Designing a minibinder for a bacterial DinB family protein

Target sequence: MNDLNSTLSSTLTDRYTSNAARIRELAAPLTNSQFWQKPFPFGNSFGHLVLHLTGNLNYYIGTQIANTGYVRDRPKEFNDPNPPSKEEALKRFDDAVAMVLKTIRAQSPEDWSKQYSGVGATAENRLDMVIQCAAHMQHHIGQMIYLVYELQRQKNA

Starting binder sequence: GSIFSEEEEEEIREFLEEILEIVEELLEEFDDEDDEDYQALAIVRERIKAGLENPDAIEEFLD

This is the structural model for those sequences.
Amino acid sequence: MNDLNSTLSSTLTDRYTSNAARIRELAAPLTNSQFWQKPFPFGNSFGHLVLHLTGNLNYYIGTQIANTGYVRDRPKEFNDPNPPSKEEALKRFDDAVAMVLKTIRAQSPEDWSKQYSGVGATAENRLDMVIQCAAHMQHHIGQMIYLVYELQRQKNA
Amino acid sequence: GSIFSEEEEEEIREFLEEILEIVEELLEEFDDEDDEDYQALAIVRERIKAGLENPDAIEEFLD
């Protein structure tokens, strides 16, 4: 494995680690009630975004690249009337990120170029998919930032 | 305007720019553009470039 392939793996590892740390930081001040609250008349709660990211990573990387056998229930990511605790949701998320990091470390240069055919994705190969999942996490972090700001505003009102 | 913070949009761009530089250096190491590994990496290059020009193009298909 050459220096550039190691740099690629390191860069991806750093991005996922940073994204996960940011989500934990944003979640830390929220009570369990706030974690599941939908503070806007549109969009999702913080907690449902955590479940969504967990299902997304476990499916597109776990099932489709790492062969974990995870079976995704996408509707429950957004519509479970009895969601888990904040603590349990974040644990599931951390486990998904740990699986992603292990998967990144296991890819040879040849593995990165393998064709990807996961349902619902337009990614052409494994590297494409892993990059898109990282960007997808960053996208939802942006939404989480606004959720935390609004939850704090409502608490102080 | 986007509903995302300017900081998060900038972080996405920085990530994509970092990966693009690595991918372009990897592509330079191939002798043969018909190599399947070259072609796989070239697809990634073009996807990244498209995302830098239109971030929404990356986000639409992962829900």

Every structure and binding effect described here is predicted by computation, not measured.

Q: The first mutant combines Glu11Leu and Val44Ile. In binder helix 1, Glu11 grazes the target's Arg15 and Gln138; in helix 2, Val44 rests against target Leu127 and Asp128. True or false: these swaps would boost predicted affinity.

A: False; predicted affinity goes down. The mutant has no reliable bound structure, so contacts cannot show which swap is responsible. The starting binder remains the working design.

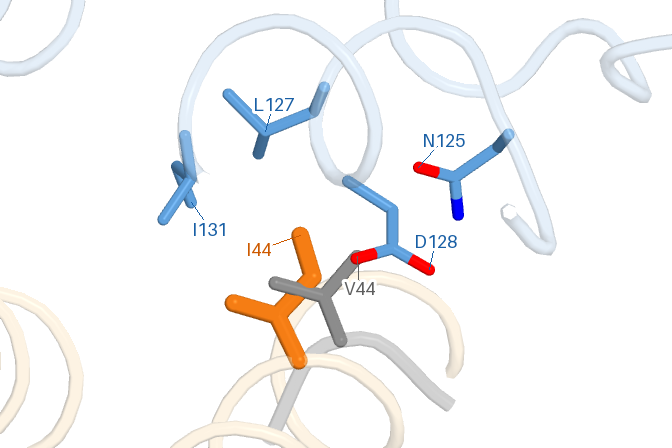
Val44Ile near target Leu127 and Asp128, with the old side chain gray, the new one orange and target residues blue. Only one of the repeated predictions is pictured each time, with dashes for its possible hydrogen bonds; a bond that most other predictions lack is treated as absent in the text.

Q: Binder Ile19 lies against target Thr11, Leu12 and Ile131, and Ile22, also in helix 1, against target Thr7, Leu8 and Thr11. Does combining Ile19Tyr and Ile22Ser with Glu11Gln and Val44Asp reduce predicted affinity?

A: Yes, it seems to decrease, and the binder's placement becomes uncertain. Three hydrophobic side chains turn polar or bulky, and Asp44 would put negative charge beside target Asp128. Any of these could contribute.

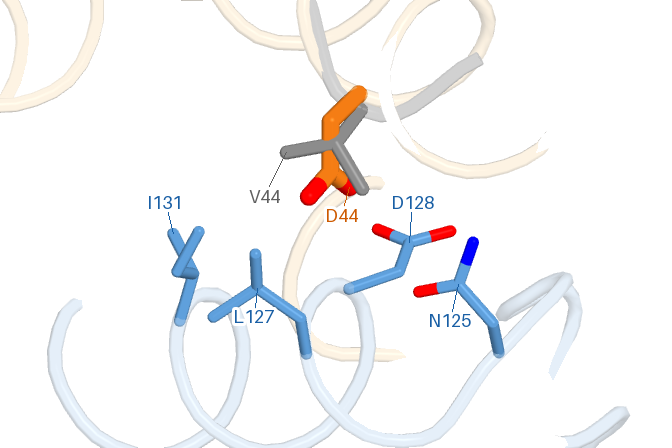
Val44Asp, overlaid on the earlier design's pose, near target Leu127 and Asp128.

Q: Now Glu11Leu comes alone, at the binder position that skims target Arg15 and Gln138. Is it predicted to be affinity-enhancing, affinity-reducing or neutral?

A: Neutral, and it is not kept. Leu11 has a backbone hydrogen bond with target Gln138, while binder Asp63 loses one to target His52. Position 11 seems tolerant, which casts suspicion on Val44Ile, or the pairing, in the first mutant.

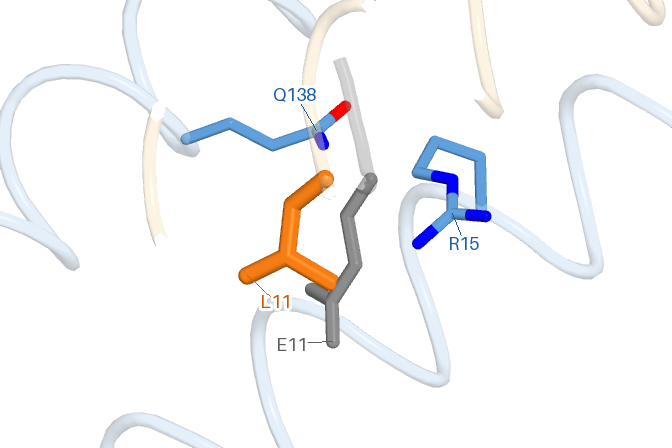
Glu11Leu beside target Arg15 and Gln138.

Q: Leu26, late in binder helix 1, leans on target Leu4. Would you label Leu26Val a predicted gain, loss or neutral change for binding?

A: A loss, with no trustworthy pose to inspect. Valine is shorter and less suited to helices, which may matter in this design, but the cause is unresolved.

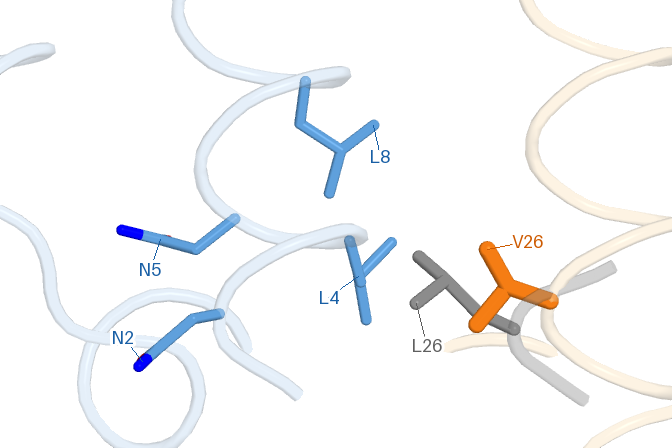
Leu26Val near target Leu4 and Leu8.

Q: Binder Ile19 touches target Thr11, Leu12 and Ile131, and the terminal Asp63 hydrogen-bonds to target His52 and Arg74. Does predicted binding get worse or better with Ile19Ala and Asp63Glu?

A: Much worse, most likely, and no dependable complex emerges. Alanine removes most of a hydrophobic side chain, while glutamate keeps the charge and adds length. The lost bulk is the likelier cause, though neither swap is tested alone.

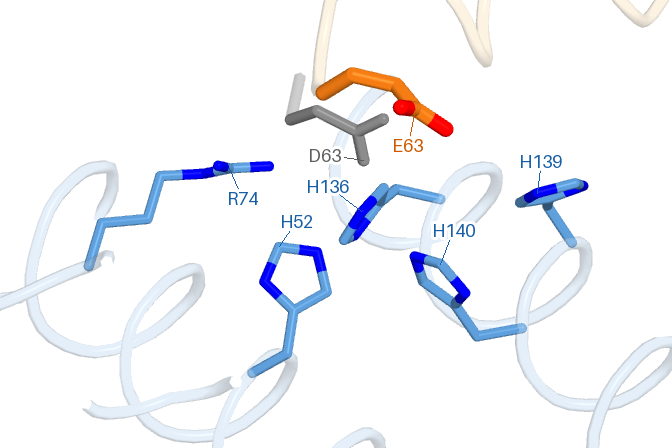
Asp63Glu near target His52 and Arg74.

Q: Leu41, in binder helix 2, only brushes target Leu127. True or false: Leu41Phe would boost predicted affinity.

A: True, predicted affinity goes up sharply, and this becomes the working design. Phe41 reaches target Pro109, Trp112 and Leu127, so its ring probably fills a hydrophobic hollow that leucine leaves open. Elsewhere, binder Ile19, Leu26 and Ile48 gain contacts with target Leu8, Met1 and Ile131, respectively.

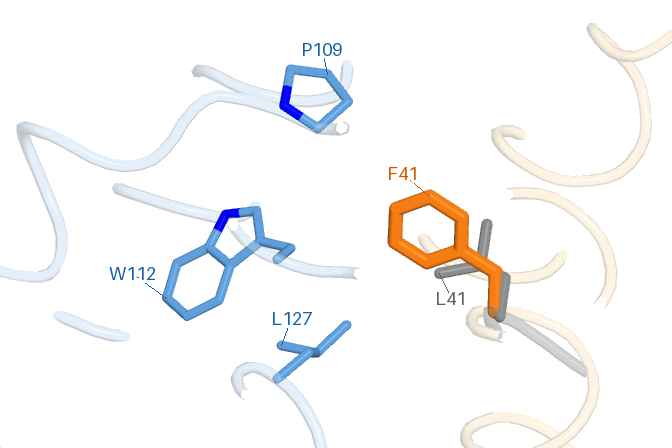
Leu41Phe among target Pro109, Trp112 and Leu127.

Q: Binder Phe41 now nestles against target Pro109, Trp112 and Leu127. Does Phe41Trp reduce predicted affinity?

A: Yes, it seems to fall steeply. Trp41 keeps those partners and adds target Leu8, but binder Asp37 and Val44 lose contact with target Ser113 and Asp128, respectively. The double ring may be too large, nudging helix 2 out of place. Phe41 stays.

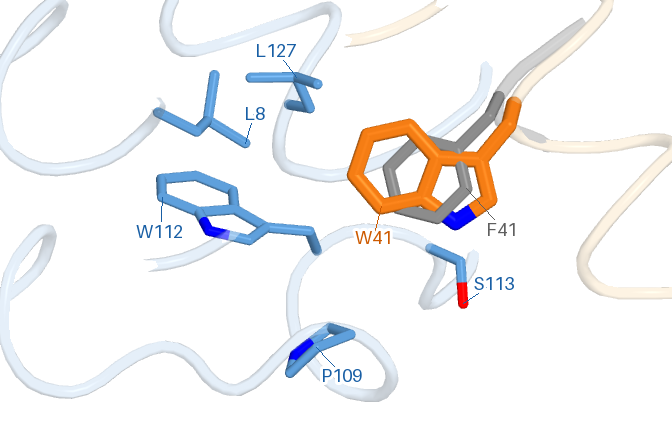
Phe41Trp with target Leu8, Pro109, Trp112 and Leu127.

Q: Phe15, in binder helix 1, contacts target Leu12, Arg15 and Ala134, while Leu62 in the binder's tail grazes target Arg74 and Gly120. How would you classify Phe15Arg with Leu62Phe: predicted to enhance affinity, reduce it or neither?

A: Strongly affinity-reducing, with no credible pose. Arginine would bring positive charge to a largely hydrophobic patch beside the target's own Arg15. That is a plausible cause, although Leu62Phe may share it.

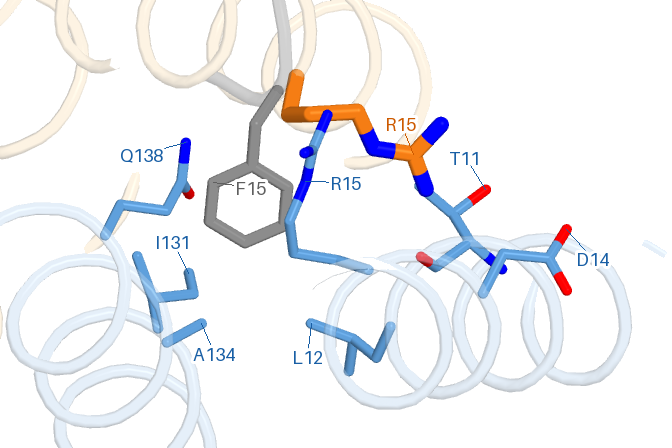
Phe15Arg, overlaid on the earlier design's pose, near target Leu12, Arg15 and Ala134.

Q: Binder Gly1 has no lasting target contact, whereas Phe61 in the tail touches target Asn56, Tyr60, Met129, Gln132, Cys133 and His136. Is Gly1Ser with Phe61Gly a predicted gain, loss or neutral change?

A: A gain, and both swaps enter the working design. Ser1 stays clear of the target and Gly61 just skims target Gly120, but binder Leu62 moves against target Tyr60, Cys133 and His136. Flexible glycine may let leucine take over the ring's pocket, though Ser1 cannot be ruled out as a contributor.

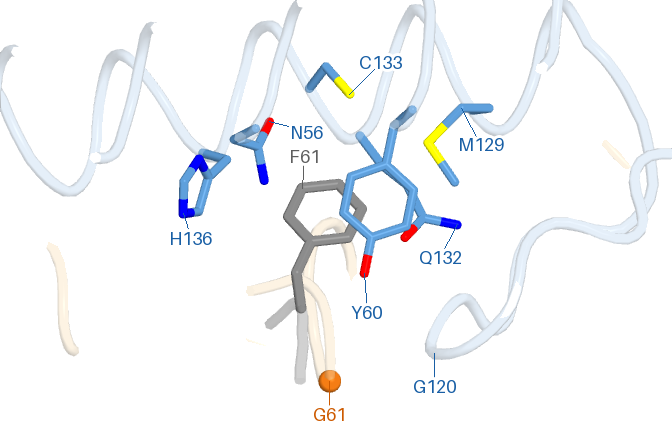
Phe61Gly near target Tyr60, Met129, Cys133 and His136.

Q: In binder helix 1, Ile12 touches target Gln138, and Leu26 target Met1 and Leu4. In helix 2, Asp37 hydrogen-bonds to target Ser113, and Arg47 forms a salt bridge with target Asp128. Can you tell whether predicted binding gets worse or better with Ile12Leu, Leu26Ile, Asp37Met and Arg47Lys?

A: Better, most likely, and all four join the working design. Binder Leu12 adds target Ala135, and Met37 lies against target Pro109 and Glu110. Ile26 keeps its partners, and Lys47 preserves both the salt bridge and a hydrogen bond to the backbone of target Thr122. Removing an acid near Glu110 could help, but the credit cannot be divided.

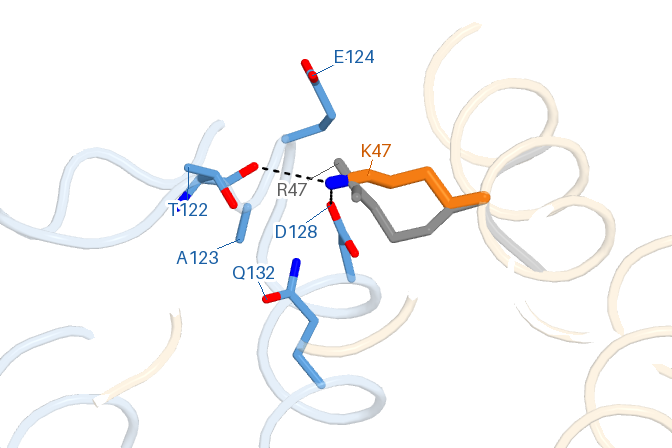
Arg47Lys beside target Thr122 and Asp128.

Q: Along binder helix 1, Leu12 meets target Ala135 and Gln138; Glu18 grazes target Thr11 and Arg15; Ile22 covers target Thr7, Leu8 and Thr11; and Ile26 touches target Met1 and Leu4. True or false: Leu12Tyr, Glu18Asp, Ile22Thr and Ile26Gln together would boost predicted affinity.

A: False; predicted affinity drops a long way. Tyr12 and Gln26 retain their partners, Asp18 still grazes target Thr11, and Thr22 trades that residue for target Leu4. Polar groups at 22 and 26 probably suit the target's leucines poorly, even while touching them, but no swap is isolated.

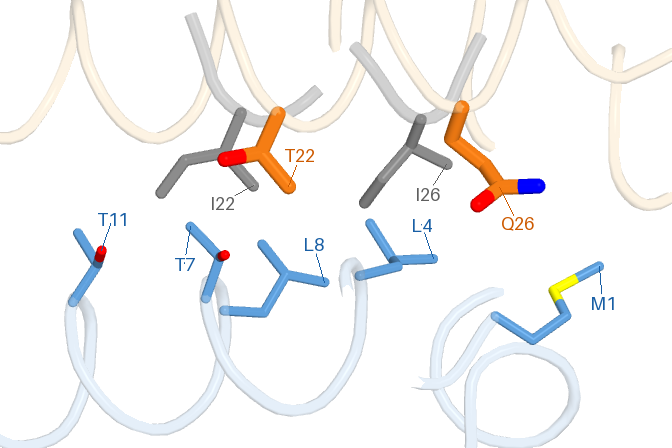
Ile22Thr and Ile26Gln along target Met1, Leu4, Thr7, Leu8 and Thr11.

Q: Glu8, in binder helix 1, touches target Gln138 and hydrogen-bonds to the backbone of target His139. Ala40, in helix 2, sits against target Ser113 and makes a backbone hydrogen bond with target Asn125. Does Glu8Tyr with Ala40Ile reduce predicted affinity?

A: Yes, it seems to decrease greatly. Both new residues keep their neighbours but lose the hydrogen bonds. Binder Phe41 also parts from target Trp112, and Val44 from target Asp128, suggesting that isoleucine wedges helix 2 away. Either swap could be responsible.

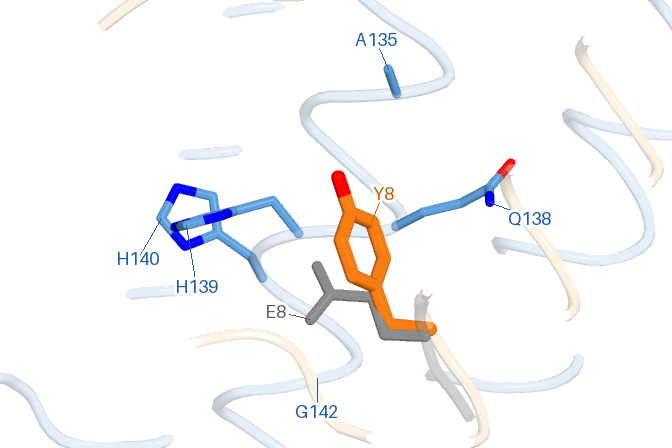
Glu8Tyr beside target Gln138 and His139.

Q: Binder Glu11 now forms a salt bridge with target Arg15, and Phe15 contacts target Leu12, Arg15, Ile131 and Ala134. Binder Glu25 touches target Leu4, while Glu60 skims target Thr122 and Gln132. Classify the predicted effect of Glu11Gln, Phe15Trp, Glu25Met and Glu60Arg: affinity-enhancing, affinity-reducing or neutral?

A: Neutral, so the working design stands. Gln11 hydrogen-bonds to target Arg15, Met25 keeps target Leu4, and Arg60 finds no steady partner. Trp15 retains the ring's contacts and adds a hydrogen bond to the backbone of target Thr11, but binder Ile19 loses target Leu8, Thr11 and Leu12. These changes may cancel.

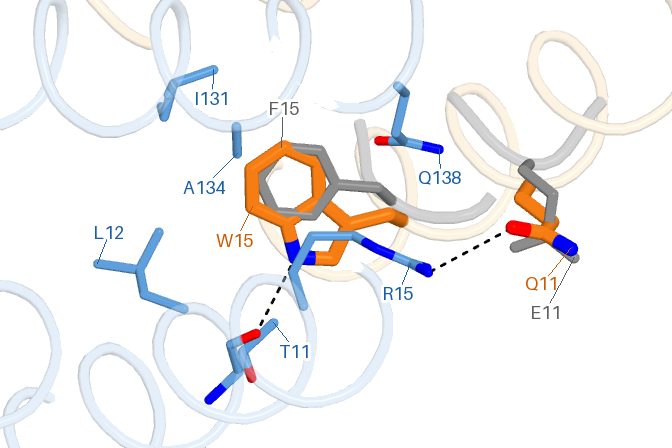
Phe15Trp and Glu11Gln near target Thr11, Leu12, Arg15 and Ile131.

Q: Binder Ile26 rests on target Met1 and Leu4. Should Ile26Val be labelled a predicted gain, loss or neutral change?

A: Neutral, and Ile26 stays. Val26 reaches the same target residues. Since valine weakens predicted binding when it replaces Leu26 in the starting binder, its effect seems to depend on context; perhaps the interface is now better anchored elsewhere.

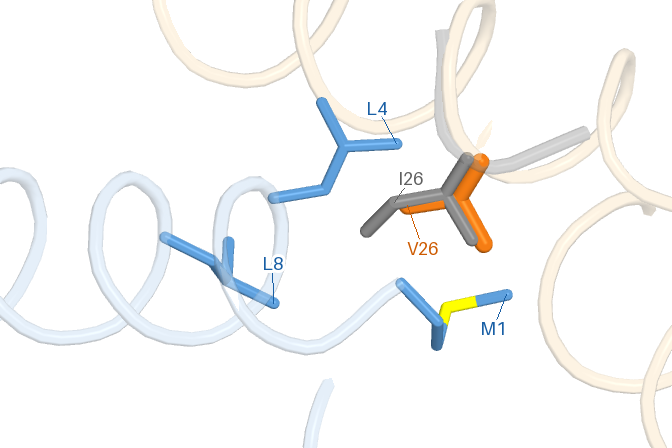
Ile26Val beside target Met1 and Leu4.

Q: Ile58, in binder helix 3, touches target Ile131, and Leu62 sits among target Tyr60, Met129, Gln132, Cys133 and His136. Is binding expected to get worse or better with Ile58Leu and Leu62Val?

A: Most likely neither, and they are not kept. Leu58 shifts to target Ala135, and Val62 holds all its partners except Tyr60. Both remain hydrophobic, which may be enough here.

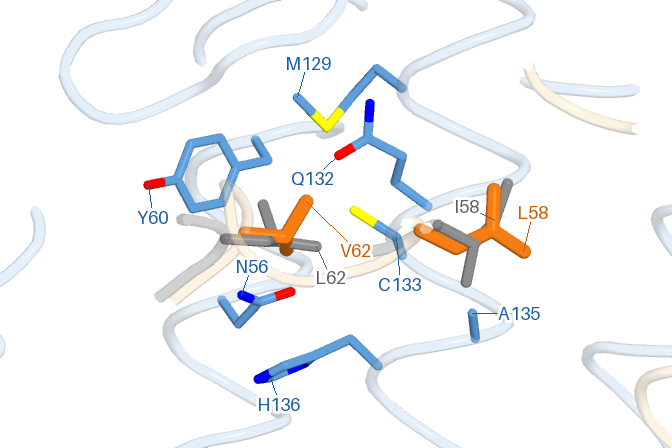
Leu62Val and Ile58Leu near target Tyr60, Met129, Cys133, Ala135 and His136.

Q: Binder Phe15 lies against target Leu12, Arg15, Ile131 and Ala134, and the adjacent Leu16 brushes target Ile131. True or false: Phe15Glu with Leu16Met would boost predicted affinity.

A: False; predicted affinity falls sharply. Met16 settles against target Ile131, and Glu15 forms a salt bridge with target Arg15 but abandons the ring's hydrophobic partners. Binder Glu11 loses its own bridge to that arginine. The likely lesson is that a charge pair cannot replace this hydrophobic contact, although Met16 is not tested separately.

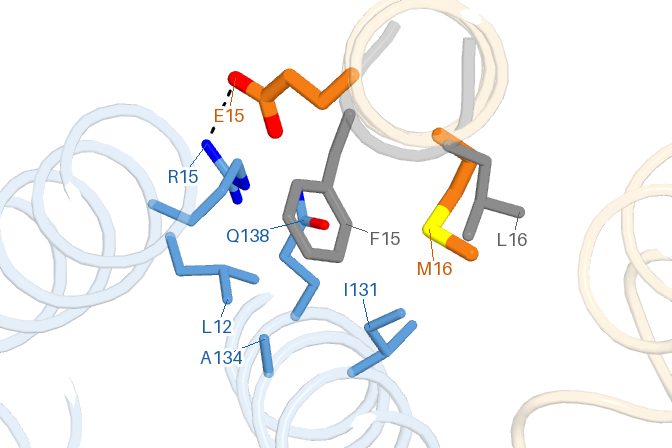
Phe15Glu and Leu16Met near target Leu12, Arg15, Ile131 and Ala134.

The best design overall carries Gly1Ser, Ile12Leu, Leu26Ile, Asp37Met, Leu41Phe, Arg47Lys and Phe61Gly. It is predicted to bind far better than the starting binder, with a confidently modelled interface.

Final binder sequence: SSIFSEEEEEELREFLEEILEIVEEILEEFDDEDDEMYQAFAIVREKIKAGLENPDAIEEGLD

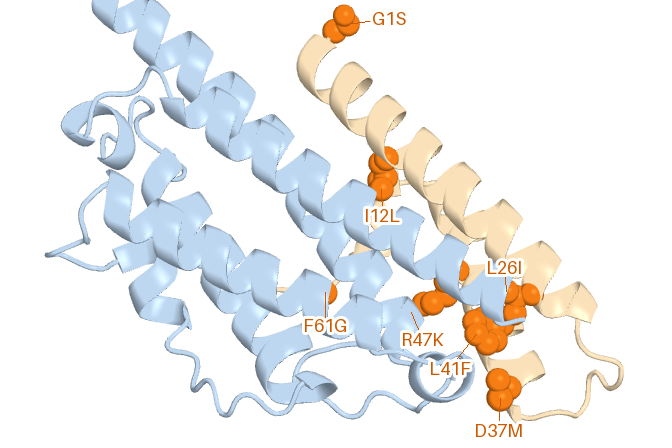
The final complex, with the target pale blue, the binder pale orange and side chains that differ from the start as orange spheres.

The predictions favor a binder that covers the target's hydrophobic patches with well-fitted side chains. The clearest case is phenylalanine at binder position 41, against target Pro109, Trp112 and Leu127, where both leucine and tryptophan fare much worse. Helix 1 appears to want an aromatic ring at 15 and aliphatic residues at 19, 22 and 26, along the target's first helix. In the tail, the favored arrangement pairs a flexible Gly61 with an aliphatic residue at 62, near target Met129, Cys133 and His136.

Around these anchors, the models support a small Ala40 and Val44, a positive charge at 47 facing target Asp128, and Glu8 hydrogen-bonded to target His139, while position 11 is forgiving. They discourage charge at 15 or 44, small or polar replacements at 19 and 22, and extra bulk at 40, though this evidence comes from combined swaps.